Fitting a nanobody to the helical face of a phosphocarrier protein

The phosphocarrier protein from Bacillaceae poses a problem of mixed chemistry. One helical face presents tryptophan and aliphatic side chains next to glutamine, serine and histidine, so a binder must cover the greasy groups while finding hydrogen-bond partners for any polar ones it buries. The structures and binding effects described here are a prediction model's plausible estimates, and none has been measured.

Target sequence: MSFVKETVSRVTMTQPNIQSFIWMVHQYEADVFIHKNERKINGKSLLGLVAAFINSGDPITIITTGTDERELLEAVSAFFMGKTPSV

Starting nanobody: QVQLVESGGGLVQAGDSLRLSCAASGRDISDFLMGWFRQAPGKERERVASILWGGGSTDYADSVKGRFTISRDNAKRTLYLQMNTLKPEDTAVYYCAARSLEGDSYWGQGTQVTVSS

A model of the two together, with the target as the first chain:
């Protein structure tokens, strides 16, 4: 199974907020990929996210697959809407 | 395999400072993402601060910005948290955490910090 959400990022990913993003997503068993243009970015890869250059205003597609795919999609969606992860 | 051991916790008064240390053993952690987390009774565990392997990029929870400073000494395999201007709301068990590039996570057993008014 997988969950898919198309959205527009309200945040620019930087080295500081990529750290909080990585700590958050690794609490879930599901996989997450972020599609930006033609690029498919592994959302659990710190180095992949640094190289992705996701900016505020970028259209993105979030794809989660696994046991807790719904919960992970919700957490990742909240991050791109500007909500800082607590964990 | 990596073992993480926190130290430096204790009972202090509001306004005081504490410095937490986290000693890592087992393997070289120079390329690990590291962080401090905390959990107060009845609350969810929360991220306090995070630091990339080179030490130049840090990230802080809003509730601690300007008061807490994370740092690391890769040669000593030690992570630090300098906590200034402590508040009763900072009372929690503080955990050291590390994450390898391969995605493996390691956690310490925690150190208690109690801030009385």
């Amino acid at each position: 199974m997988s969950f898919v959400k198309e959205t527009v990022s309200r945040v620019t990913m930087t080295q500081p907020n990529i750290q909080s993003f990585i700590w958050m997503v690794h609490q879930y068993e599901a996989d997450v990929f972020i599609h930006k243009n033609e690029r498919k970015i592994n959302g659990k890869s710190l180095l992949g996210l640094v190289a992705a250059f996701i900016n505020s205003g970028d259209p993105i597609t979030i794809i989660t697959t696994g046991t807790d795919e719904r919960e992970l999609l919700e957490a990742v969606s909240a991050f791109f809407m500007g909500k800082t992860p607590s964990v | 395999q990596v073992q993480l051991v926190e130290s430096g916790g204790g009972l202090v008064q509001a306004g005081d400072s504490l410095r937490l240390s986290c000693a890592a053993s087992g393997r070289d952690i120079s390329d690990f993402l590291m962080g401090w987390f905390r959990q107060a009774p009845g609350k969810e565990r929360e991220r306090v601060a995070s630091i990339l392997w080179g030490g130049g990029s840090t990230d802080y929870a809003d509730s601690v910005k300007g008061r807490f400073t994370i740092s690391r000494d890769n040669a000593k395999r030690t992570l630090y948290l300098q906590m200034n201007t402590l508040k009763p709301e900072d009372t929690a068990v503080y955990y050291c955490a590390a994450r390898s590039l391969e995605g493996d996570s390691y956690w310490g057993q925690g150190t208690q910090v109690t801030v009385s008014s």

Numbering runs sequentially along each chain, not by an antibody scheme. Each design makes swaps in the parent sequence, the best one so far.

G35P/A97L brings a large predicted loss, with no reliable binding pose. In the parent, G35 of CDR1 grazes target W23 and A97 of CDR3 rests against it. Larger side chains may crowd the indole, and proline may also distort the strand.

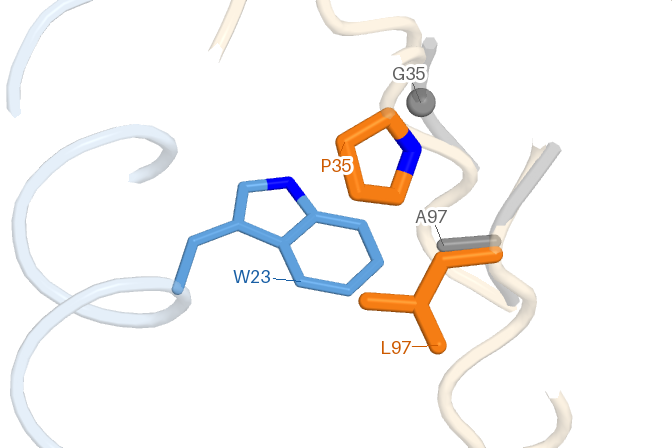
G35P/A97L is overlaid on the parent pose near target W23, with old side chains gray, new ones orange and target residues blue. Here and below, any dashes link polar atoms that lie close in one sampled model; only those that persist from model to model count as bonds in the text.

L52F/D59R/R99I is a better predicted binder and becomes the parent sequence. In CDR2, F52 keeps the leucine's contacts with target Q15, Q19 and L46 and also reaches I18 and V50, suggesting a fuller fit to this hydrophobic patch. Where D59 lay against target P16 and Q19, R59 hydrogen-bonds to the backbone of P16, P85 and S86 and touches V87. In CDR3, I99 gives up the arginine's hydrogen bond to target H26 but adds I22 to its packing on W23 and H26. No single swap can be given the credit.

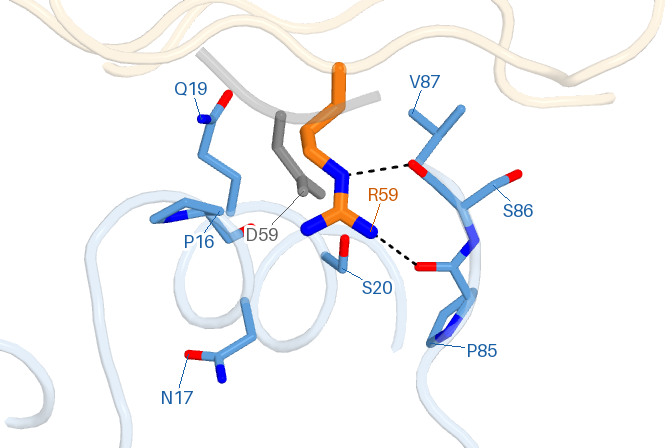
D59R is shown with target P16, Q19, S20 and P85 to V87.

S50Q/L101V is predicted to destabilize the complex severely, leaving no dependable pose. The parent's S50, in CDR2, hydrogen-bonds to target Q19 and W23, while L101 of CDR3 meets target L46 and L47 through both packing and backbone hydrogen bonds. Glutamine may be too long for the first site, or valine too short for the second.

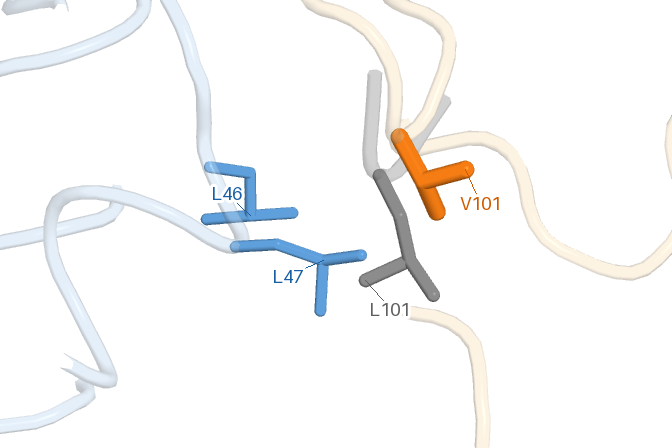
L101V is shown beside target L46 and L47.

For S57T/I99P/L101I, the predicted effect is strongly negative, and the nanobody cannot be placed with confidence. The swaps alter S57 of CDR2, a hydrogen-bond partner of target Q19, along with the CDR3 residues that cover target W23 and L47. Proline and beta-branched residues restrict the backbone, which could pull these loops out of register.

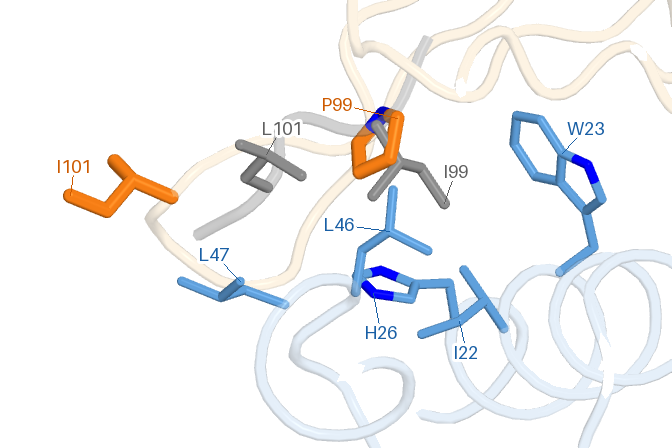
I99P and L101I are overlaid on the parent pose near target I22, W23, H26, L46 and L47.

S105L gives a predicted gain and is carried forward. This CDR3 serine only brushes target H26, and the leucine lightly touches both W23 and H26, while binder L33 loses contact with target I22. Extra nonpolar surface beside the rings may help, though such faint contacts explain little.

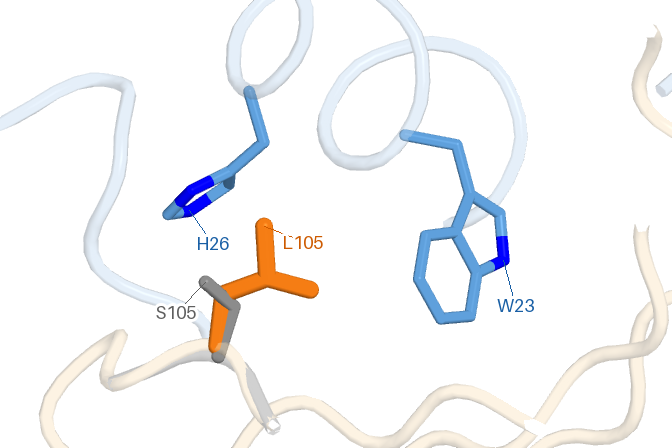
S105L is shown with target W23 and H26.

F32H/W53F is predicted to stabilize the complex, and both swaps join the parent sequence. Position 32 in CDR1 makes no lasting target contact before or after. In CDR2, W53 lies against target L46 and V50, whereas the smaller F53 keeps only L46. The contacts do not account for the improvement.

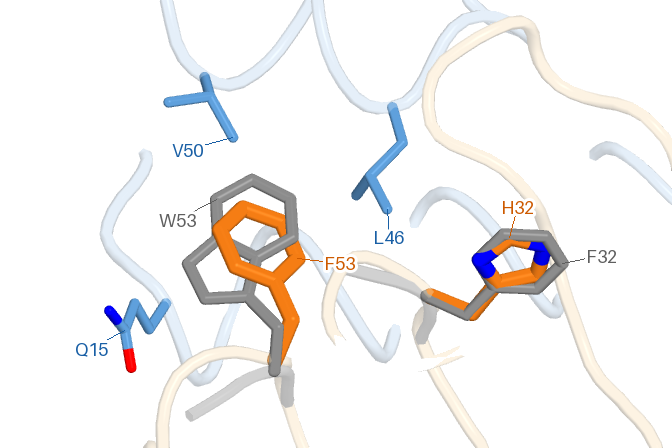
F32H/W53F is shown with target Q15, L46 and V50.

R59F/A98R/L101V is a far poorer predicted binder, without a credible pose. Phenylalanine cannot reproduce the hydrogen bonds from R59 to the target backbone. Arginine adds bulk and charge where A98 of CDR3 skims target W23, and valine shortens the side chain facing target L46 and L47. Any of these could be responsible.

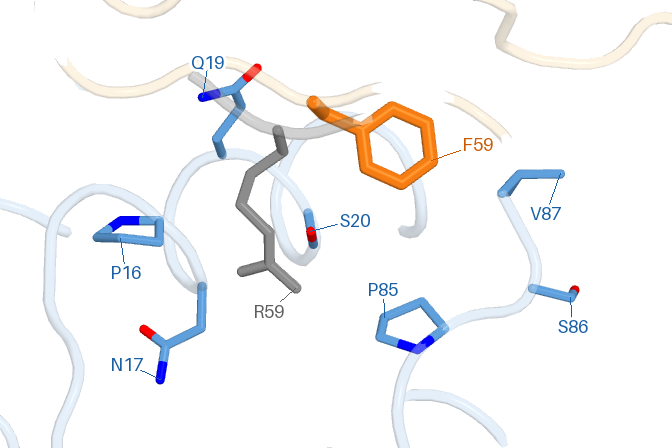
R59F is shown near target P16, Q19 and P85 to V87.

R59S/I99W incurs a large predicted loss, and no trustworthy pose emerges. Serine probably cannot reach the target backbone as R59 does, and tryptophan may overfill the space that I99 occupies among target I22, W23 and H26.

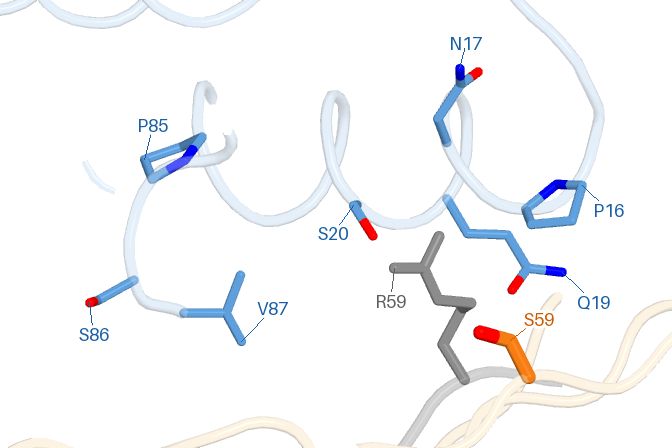
R59S is shown with target P16, S20 and P85 to V87.

The predicted effect of G35K/R59K is sharply negative, with the binding geometry unresolved. Lysine at 35 puts a long, charged chain where glycine barely meets target W23. At 59 it preserves the charge but lacks arginine's broad array of donors for the target backbone. The pairing leaves open whether K59 alone would be tolerated.

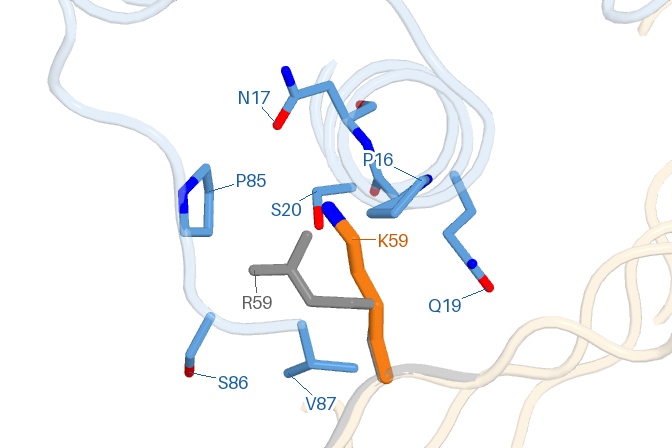
R59K is overlaid on the parent pose near target P16 and P85 to V87.

F52P/L101P is predicted to destabilize the complex greatly and yields no convincing pose. Both parent side chains lie against target L46. Proline removes much of that nonpolar cover, and at 101 its lack of an amide hydrogen could disturb the backbone pairing with target L46 and L47.

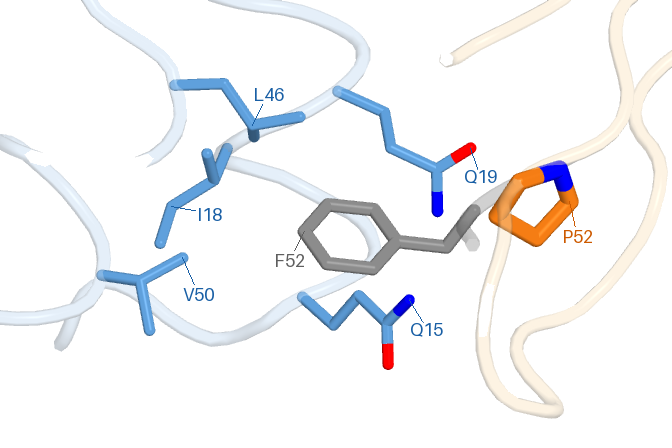
F52P is shown with target Q15, I18, Q19, L46 and V50.

L33E/F52L produces a heavy predicted loss and no settled pose. L33 of CDR1 sits against target Q19 and W23, where a carboxylate would probably be costly to bury. Leucine at 52 is tolerated in the starting nanobody, but there it lacks the ring's contacts with target I18 and V50.

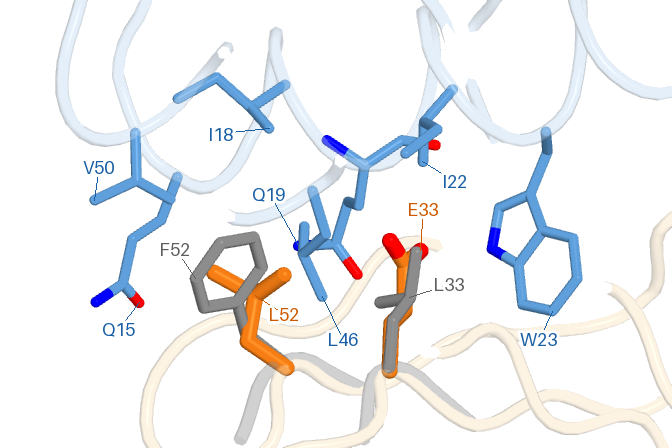
L33E/F52L is overlaid on the parent pose near target I18, Q19, W23, L46 and V50.

L33W/S57M is a much poorer predicted binder whose placement is uncertain. Both swaps add bulk around target Q19, which binder L33 packs against and S57 holds by hydrogen bonds. Crowding is a plausible cause, as is the loss of the serine hydroxyl.

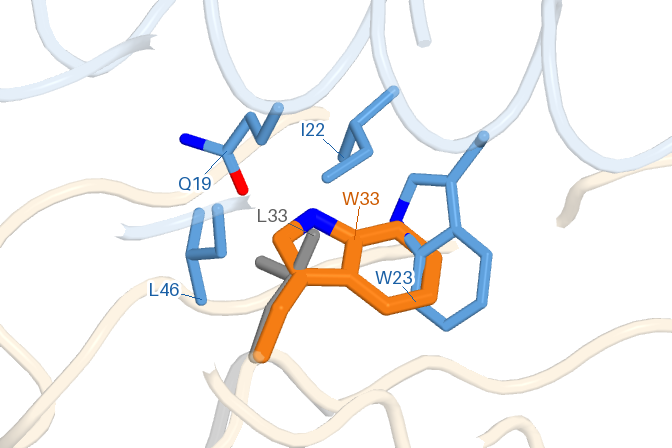
L33W is overlaid on the parent pose beside target Q19, I22, W23 and L46.

With S50D/I51S the predicted effect is positive, and this design becomes the parent sequence. D50 retains the hydrogen bonds to target Q19 and W23 and now packs against the indole too. A carboxylate may be a good acceptor for their NH groups, though neither swap is tested alone. Its CDR2 neighbor S51 loses the backbone hydrogen bond that I51 made to target Q19. Elsewhere, binder L105 settles against target H26, and framework R47 lets go of target S20, W23 and M24.

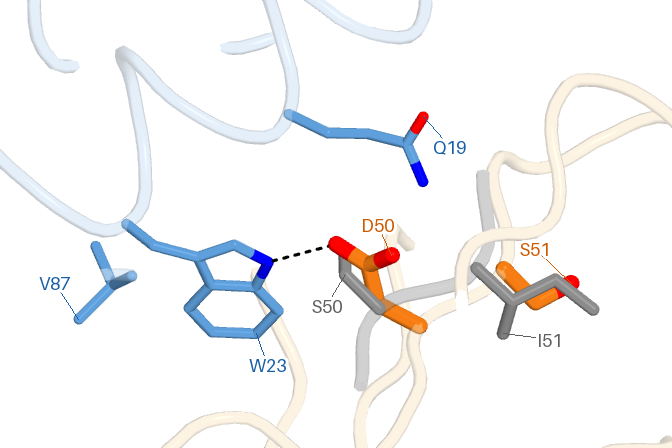
S50D/I51S is shown with target Q19, W23 and V87.

H32V/R59W leads to a large predicted loss. In the current parent, R59 lies along target P16 and Q19 and hydrogen-bonds to S20. W59 merely grazes Q19, and binder R47 takes up a bond to S20. Position 32 loses only a faint touch on target L46, so the missing arginine is the likelier cause.

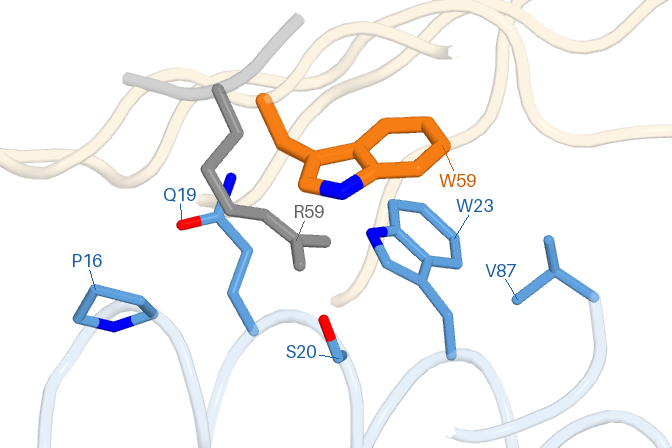
R59W is shown with target P16, Q19, S20, W23 and V87.

For L33D/F52L/F53Y, the predicted effect is deeply negative, and no firm pose is found. Aspartate brings a charge to the spot where L33 covers target Q19 and W23, and leucine removes the ring that reaches target I18 and V50. Tyrosine adds a hydroxyl where F53 meets target L46. Each could weaken the nonpolar fit, but their shares cannot be separated.

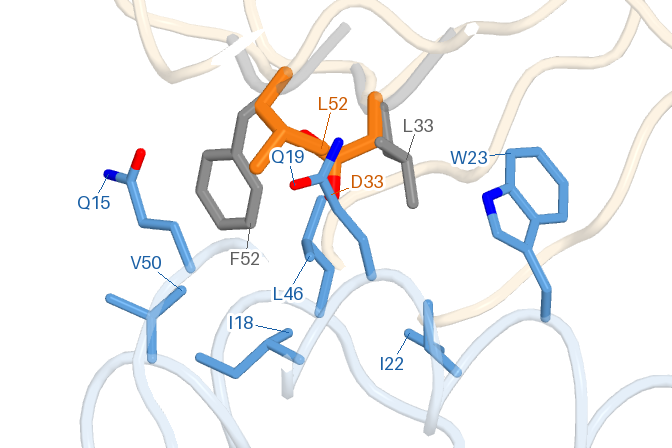
F52L and L33D are overlaid on the parent pose near target I18, Q19, W23, L46 and V50.

R59E alone is predicted to destabilize the complex strongly. Glutamate still touches target P16 but loses Q19 and the bond to S20, and nearby binder S57 loses its backbone hydrogen bonds with target Q15 and Q19. This isolates the advantage over glutamate of arginine, whose reach and donor groups appear to help seat this stretch of CDR2.

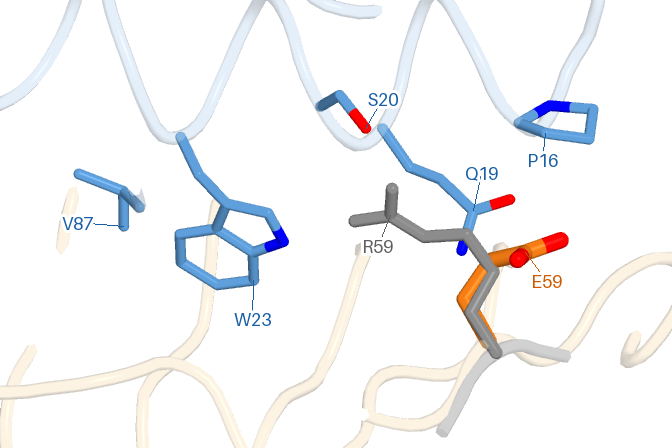
R59E is shown with target P16, Q19, S20, W23 and V87.

F52S/R59T is a far poorer predicted binder. Where F52 spans target Q15, I18, Q19, L46 and V50, serine only skims Q15 and Q19. Threonine at 59 scarcely reaches target P16 and Q19 and makes no bond to S20. Binder S57 again loses its backbone hydrogen bonds, suggesting that the shorter side chains leave CDR2 loosely seated.

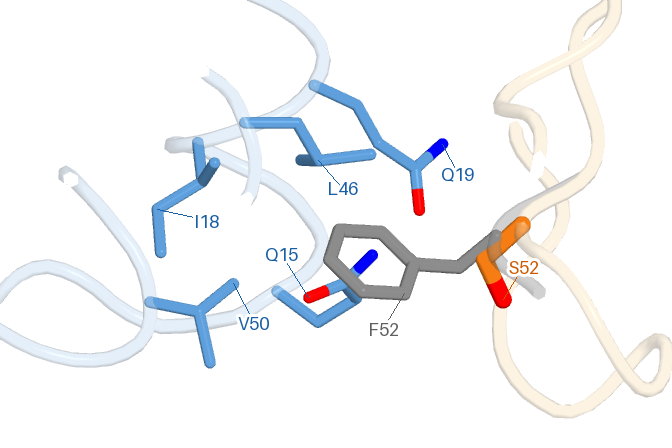
F52S is shown with target Q15, I18, Q19, L46 and V50.

S57F by itself causes a large predicted loss. Phenylalanine keeps the serine's packing against target Q15 and its backbone bond with Q19, but gives up the side-chain bond to Q19, the backbone bond with Q15 and the contact with P16. Binder D50 and F52 also stop packing against target Q19, and F52 loses I18. The ring probably both removes a useful hydroxyl and pushes its neighbors away from the helix.

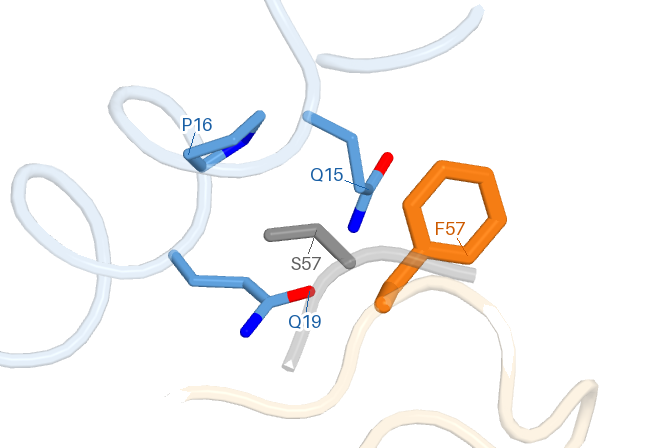
S57F is shown with target Q15, P16 and Q19.

The best design overall is the one completed by S50D/I51S. It carries F32H/S50D/I51S/L52F/W53F/D59R/R99I/S105L and is a far better predicted binder than the starting nanobody, with a confidently modelled interface.

Final nanobody: QVQLVESGGGLVQAGDSLRLSCAASGRDISDHLMGWFRQAPGKERERVADSFFGGGSTRYADSVKGRFTISRDNAKRTLYLQMNTLKPEDTAVYYCAAISLEGDLYWGQGTQVTVSS

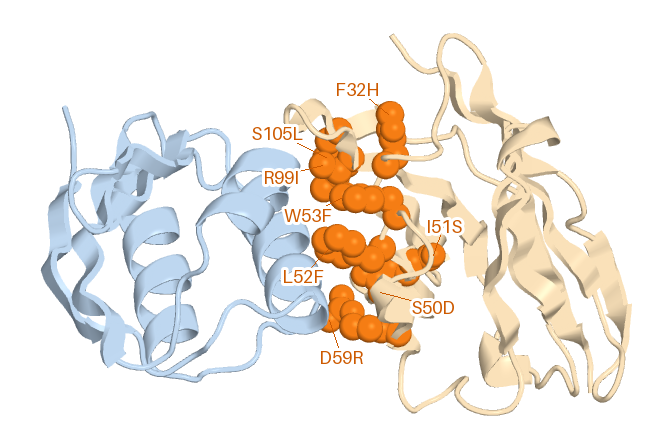
The final complex is shown with the target pale blue, the nanobody pale orange and side chains that differ from the start as orange spheres.

The predictions favor a binder that surrounds target Q19 and W23 with compact polar groups and closely fitted nonpolar ones. Binder D50 hydrogen-bonds to both, S57 holds target Q15 and Q19, and R59 lies along target P16 while bonding to S20. Binder L33, F37, A97 and I99 enclose the indole, with L105 beside target H26. The neighboring hydrophobic patch is covered by phenylalanines at binder positions 52 and 53 and by leucine at 101, whose backbone pairs with target L46 and L47.

The clearest things to avoid, each tested alone, are glutamate at binder position 59 and a bulky ring at 57. Every design that replaces R59, F52 or L101 fares far worse, though nearly all carry other swaps too. With the same caution, the predictions disfavor acids or tryptophan at 33, larger side chains at 35, 97 and 98, and proline in the contacting loops.